Biochemist: An asparagine on a target helix stands out at this site, with modelled hydrogen bonds to both the framework and CDR3 of a nanobody. The target is the head decoration protein of Mycolicibacterium fortuitum.

Its sequence is: MTDISVHSSSYQVDNREWLVGTHGVDLTPGVTLDISKFTQGTHFQNGFIKSGTVLAKITASGLYGPYDDSLSNGQEVAAGLLFSFIKAVDTTGAVKTKASGALFVHGGVKESKLPANSGINANAKTDLSKIVWL

The starting nanobody is: EVQLQASGGGLVQPGGSLRLSCAASGISLSYYNLSWYRQAPGKQREVVATITDDDRAFYQDSVEGRFTISRDMAKNTVYLQMNSLKPEDTAVYFCNAKSAEDPHLKYWGQGTQVTVSS

In silico complex, binder last:
């Protein structure tokens, strides 16, 4: 039996420190992210898109990108938070074009625990009407 | 034709106050979430305050406690009271109305310059 520590058993852990309680966690609709809309150095952490990133539906494609209220393609309307971090690079390190994710739309959120550059702002909160901000 | 007319900008010393106004025609602001944005030279436009169609207010952290957004539906106008102004508040300020029922429907006002300098 090989020592389990030799298997590089460390995993990227998504602690979701922004999530308050378990309300709404079982109703997280599946979405497809358009990774090309996410920016290296802003939305990525170690090849992952961070949980708690504010997502918006792109009207033309039906895919999801980061919320950006300066746009007019649908990204200006916040739809929810990315519930779980998403590996945005493949095994070669190349950035994927699409990835599956889950959308957190209802429940309690501690704003101060959202990741840097989550996109949250006063305008996004008006769109996220089912979220209680703590 | 929908128009948002922002006014009330000017030159003020640090610690001073200004009140911005944004009067609307062509829409009733009672059906809109109303926001003030600002853009400093070389920076991206950012939202500083929003008031919902049901009177809930949200603020950027850097202005909370100093700025107050309010509205007067009889005058179809949204206001931004800016107190304890700092040099970093220097920017062009824009009002924005986003439909509460269809958030893709939005209108922008013309900017008004706020300059805070000693």

Structural biologist: Every structure and binding effect here comes from calculation rather than experiment. Numbering is sequential along each chain, not by an antibody scheme. Each round makes substitutions in the incumbent, the best nanobody so far.

Biochemist: What does N33D+F58L+K106R do?

Structural biologist: Computed binding goes down sharply. Nanobody F58 lies against target A122, K125 and T126, K106 hydrogen-bonds to the target's L71 backbone, and N33 grazes target T126. Leucine may cover the helix less well than a ring, but there is no reliable pose, and the three effects can't be separated.

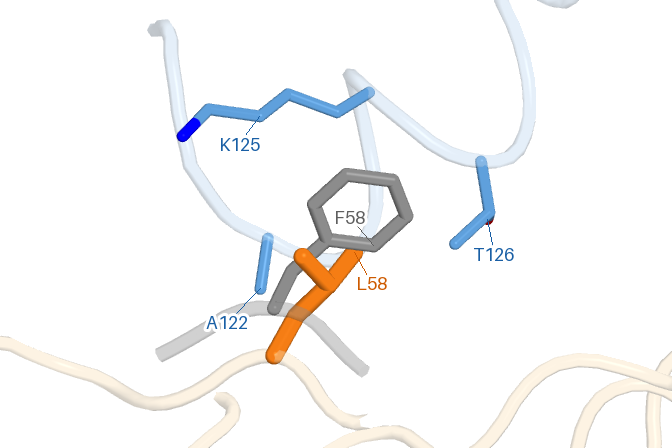
F58L is shown with the old side chain in gray, the new one in orange, and target A122, K125 and T126 in blue. Here and below, any dashes link polar atoms that lie close in one sampled model; some don't hold up in repeat predictions, and the text doesn't count them.

Biochemist: And N33V+T52N+K98Y?

Structural biologist: It scores far below the incumbent. K98 in CDR3 makes a salt bridge with target D127 and a hydrogen bond to N123, while nanobody T52 rests on target T126. Tyrosine cannot supply lysine's charge, a plausible cost, though the variant's placement is uncertain.

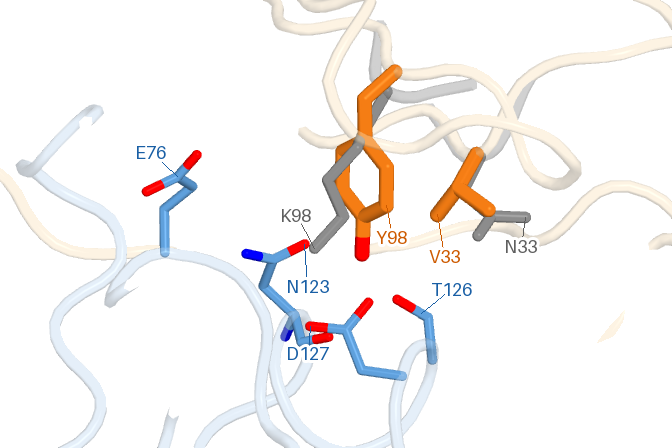
K98Y+N33V is laid onto the earlier pose beside target E76, N123, T126 and D127.

Biochemist: What about Y59L alone?

Structural biologist: That is expected to reduce affinity greatly. Y59 in CDR2 only brushes target A122, and the variant has no dependable pose, so contacts don't explain it. The tyrosine might support the nanobody's own structure.

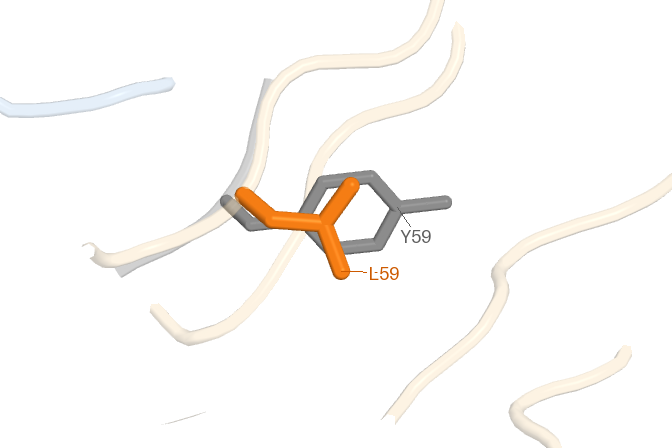
Y59L is shown with no target residue close enough to draw.

Biochemist: How does P103Y fare?

Structural biologist: The predicted effect is strongly negative. P103 in CDR3 sits against target V77. Tyrosine adds a bulky ring and removes proline's backbone constraint. Either could disturb the loop, but the complex is too uncertain to say.

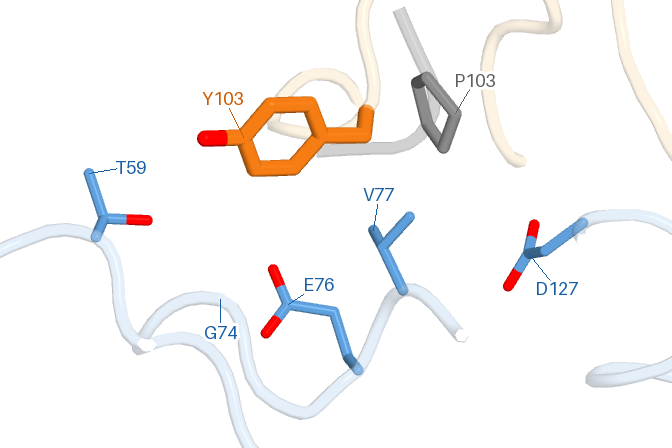
P103Y is overlaid on the earlier pose near target T59, G74, E76, V77 and D127.

Biochemist: What happens with S35H+F58W+Y59M?

Structural biologist: It is predicted to destabilize the complex severely. Nanobody S35 skims target N123, and nanobody F58 covers the same helix. Enlarging both may crowd it, and losing the nanobody's Y59 may contribute, but no trustworthy pose settles this.

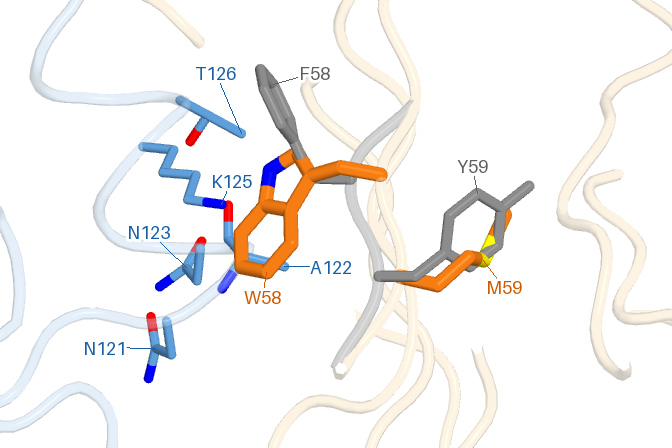
F58W+Y59M is placed on the earlier pose with target N121, A122, N123, K125 and T126.

Biochemist: And F58M+P103T+K106E?

Structural biologist: Computed binding goes down steeply. These positions originally meet the target's helix, V77 and L71 backbone, respectively, and their new contacts can't be assigned. Glutamate may be unwelcome near acidic target D69 and E76, although nothing isolates it.

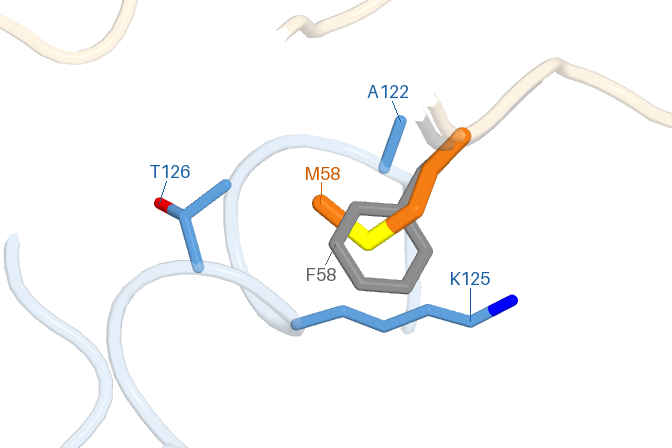
F58M is laid onto the earlier pose against target A122, K125 and T126.

Biochemist: What comes of S35Q+T50W+F58H?

Structural biologist: It scores about level with the incumbent, which stays. Nanobody W50 keeps threonine's contacts with target A122 and T126 and adds K125, covering the patch that nanobody H58 lets go. The new glutamine meets target T126. The pose shifts, and framework Y37 loses its hydrogen bond to target D69, so gains and losses may cancel.

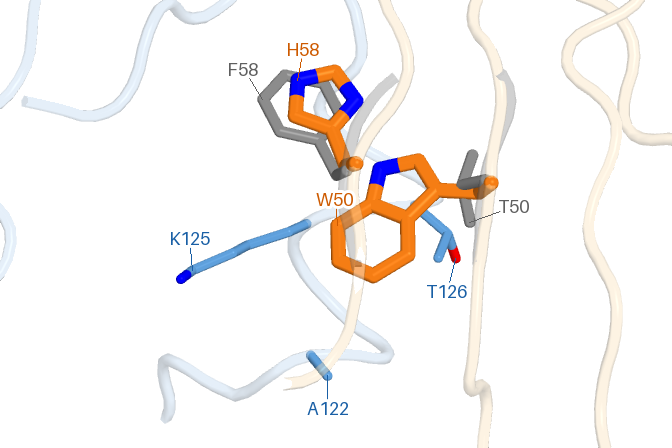
T50W+F58H is shown by target A122, K125 and T126, with the old binder laid onto the new pose.

Biochemist: What does S30R+T52A+H104Y give?

Structural biologist: It is expected to enhance affinity and becomes the incumbent. Nanobody H104 touches target G74 and V77 and hydrogen-bonds to E76. Tyrosine instead lies against target T59 and V77, while nanobody K106 gains a salt bridge with E76. Nanobody position 30 makes no steady contact either way, and A52 loosens the contact with target T126. The larger ring and new charge pair may suit these target loops, but credit belongs to the set.

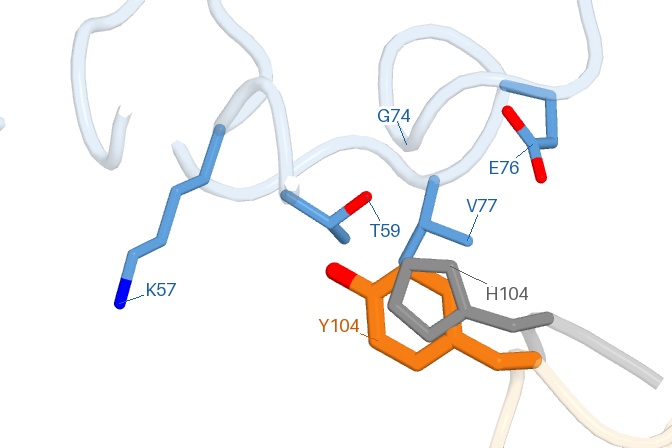
H104Y is shown among target K57, T59, G74, E76 and V77.

Biochemist: From there, N33R+Y59R+K106P?

Structural biologist: The predicted effect is large and negative. Nanobody R33 keeps asparagine's contact with target T126, reaches N123 and forms a salt bridge with D127. However, nanobody P106 gives up the bridge to target E76, and nanobody K98 loses its hydrogen bond to N123. Position 59 still only grazes the target. The losses, perhaps including the tyrosine itself, seem to outweigh the gains.

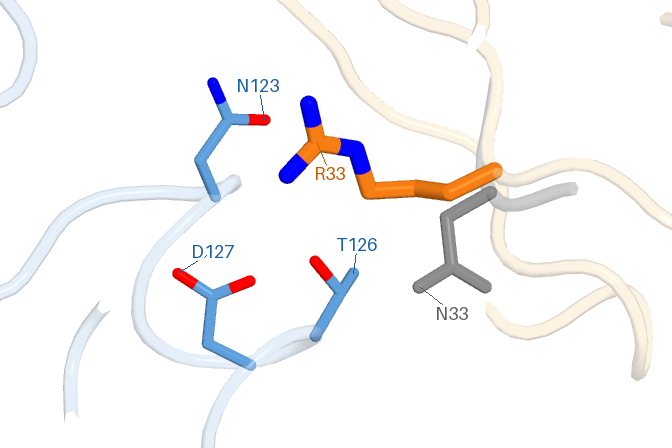
N33R appears beside target N123, T126 and D127.

Biochemist: What about T50S alone?

Structural biologist: Computed binding goes up greatly, making this the incumbent. In CDR2, threonine rests against target A122 and T126. Serine keeps the A122 contact and hydrogen-bonds to the target's N123 backbone. Nanobody N33 gains a hydrogen bond to the T126 backbone, while nanobody V47 and A52 settle against N123 and T126, respectively. Removing a methyl group probably lets the helix seat more closely in this pose.

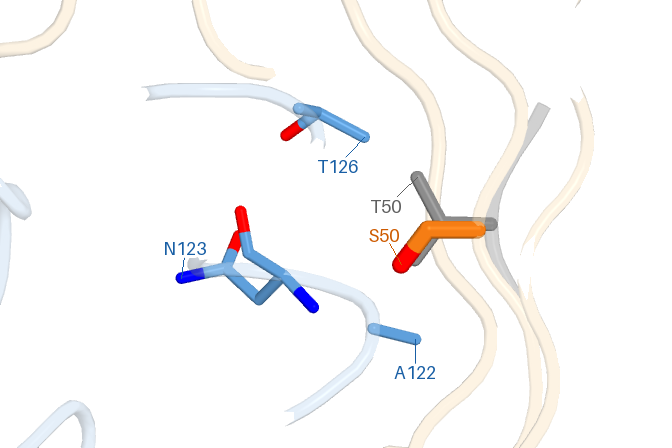
T50S is shown with target A122, N123 and T126.

Biochemist: How does N33Y+R56K+F58Y compare?

Structural biologist: It scores far below the incumbent. There, nanobody N33 hydrogen-bonds to the target backbone at T126, nanobody R56 does so at S129 and I131, and the F58 ring reaches target W133 as well as the helix. Disrupting those backbone bonds could be costly, but the variant can't be placed reliably.

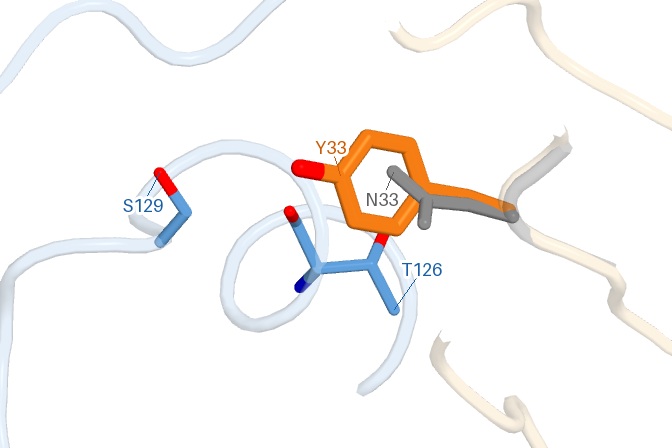
N33Y is overlaid on the earlier pose near target T126 and S129.

Biochemist: And S50Y+R56S+P103M?

Structural biologist: That is expected to reduce affinity heavily. It replaces nanobody S50 and R56, both bonded to target backbone, and the proline against target V77. No convincing pose emerges. Tyrosine may not fit at position 50 in this arrangement, since the earlier tryptophan comes with a shifted pose and altered neighbours.

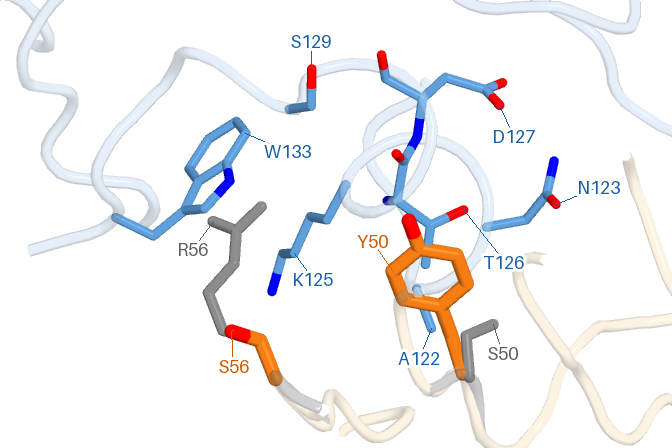
S50Y+R56S is laid onto the earlier pose with target residues including A122, N123, T126, S129 and W133.

Biochemist: What does the round with S35T+P103K+K106R show?

Structural biologist: The predicted effect is roughly neutral, so the incumbent stays. Threonine turns a glancing contact with target N123 into a hydrogen bond. Lysine keeps proline's contact with target V77 and bonds to the D127 backbone. Arginine trades the salt bridge with target E76 for hydrogen bonds to the D69 and L71 backbones. These bonds may only repay the lost bridge and the cost of shedding water.

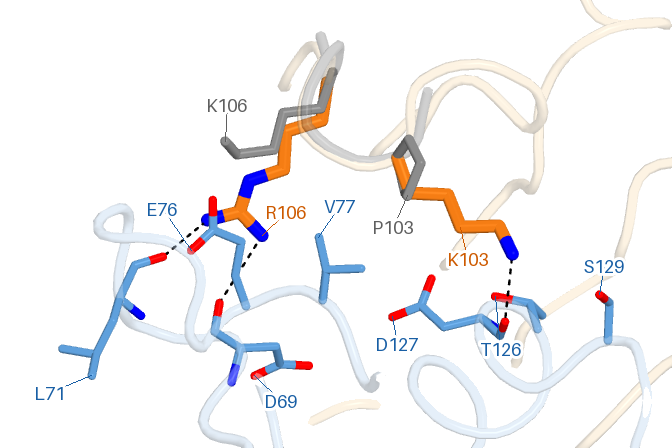
P103K+K106R is shown with target residues including D69, L71, E76, V77 and D127.

Biochemist: What about R56Q+Y59R+Y104S?

Structural biologist: It is predicted to destabilize the complex. Glutamine loses arginine's bonds to the target's S129 and I131 backbones, and serine loses tyrosine's contacts with target T59, G74 and V77. Both may be too short to reach. Nanobody position 59 remains marginal at the interface, but its substitution could contribute too.

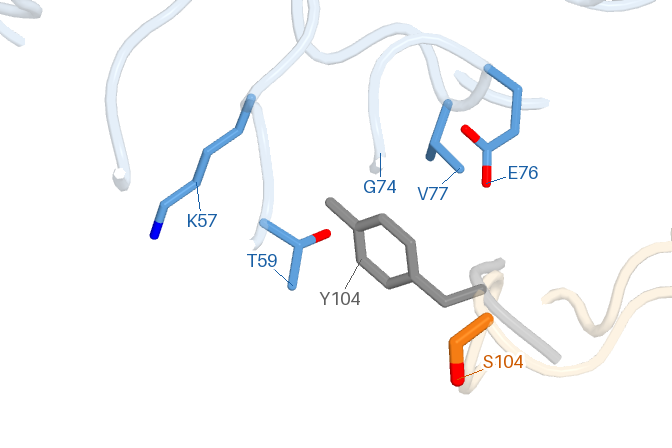
Y104S appears with target K57, T59, G74, E76 and V77.

Biochemist: And S28T+F58Y+K106H?

Structural biologist: This scores above the incumbent and replaces it. Nanobody Y58 covers target A122, K125, T126 and W133, as phenylalanine does. Histidine stays against target E76, with a hydrogen bond replacing the salt bridge, and nanobody K98 gains packing against target D127. Position 28 has no steady contact before or after. The fit may be snugger, though no substitution is isolated. It also suggests that F58Y alone doesn't account for its earlier round.

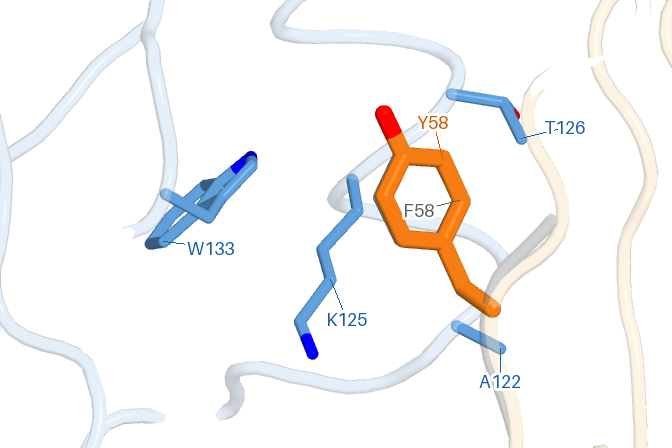
F58Y is shown against target A122, K125, T126 and W133.

Biochemist: What does S35N do?

Structural biologist: Computed binding is essentially unchanged, and serine stays. Nanobody S35 already hydrogen-bonds to target N123 in this incumbent. Asparagine keeps that bond and adds packing there, while framework Y37 loses its own, apparently an even trade.

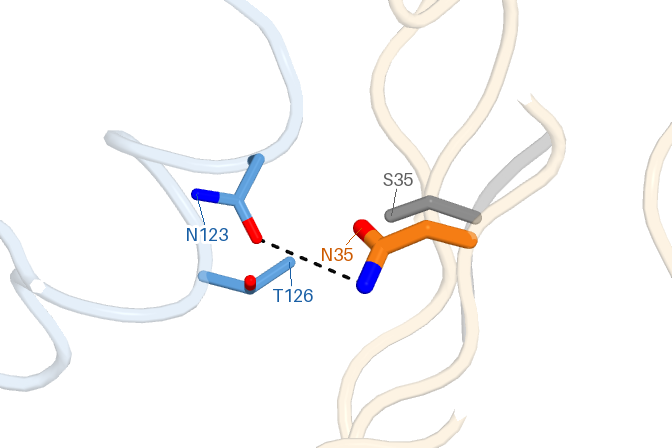
S35N is shown beside target N123 and T126.

Biochemist: Which design is best overall?

Structural biologist: The one carrying S28T+S30R+T50S+T52A+F58Y+H104Y+K106H. It scores far above the start, and its interface is confidently predicted.

Its sequence is: EVQLQASGGGLVQPGGSLRLSCAASGITLRYYNLSWYRQAPGKQREVVASIADDDRAYYQDSVEGRFTISRDMAKNTVYLQMNSLKPEDTAVYFCNAKSAEDPYLHYWGQGTQVTVSS

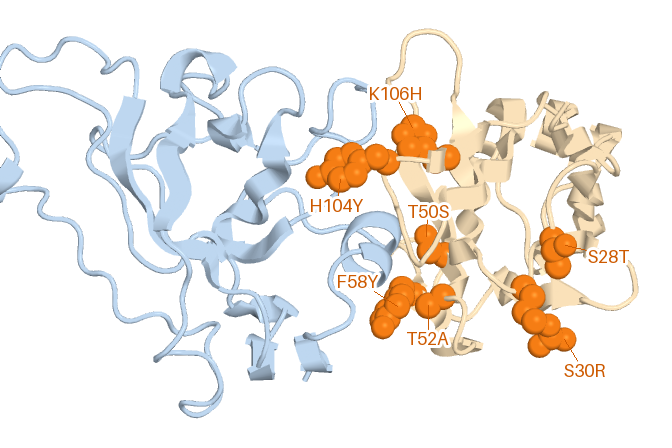
The whole final complex shows the target in pale blue and the binder in pale orange, with side chains that differ from the start as orange spheres.

Biochemist: So what does this target want from a binder?

Structural biologist: Along the target helix, the predictions favor compact nanobody side chains: serine at 50, the only gain traced to a single substitution, with N33 and S35 for hydrogen bonds and A52 for packing. They favor phenylalanine or tyrosine at 58, spanning the helix and target W133. Framework Y37 and V47 meet target D69 and N121 to N123, respectively.

In CDR3, the favored design pairs K98 with target D127, sets P103 and an aromatic Y104 against target V77, and offers target E76 a hydrogen-bond donor or positive charge from position 106.

The predictions argue against replacing nanobody Y59, despite its slight contact, and against tyrosine at 103. Less certainly, because the substitutions come in groups, they disfavor replacing N33, R56 or K98, shrinking Y104, adding bulk at 50 in this pose, and putting glutamate or proline at 106.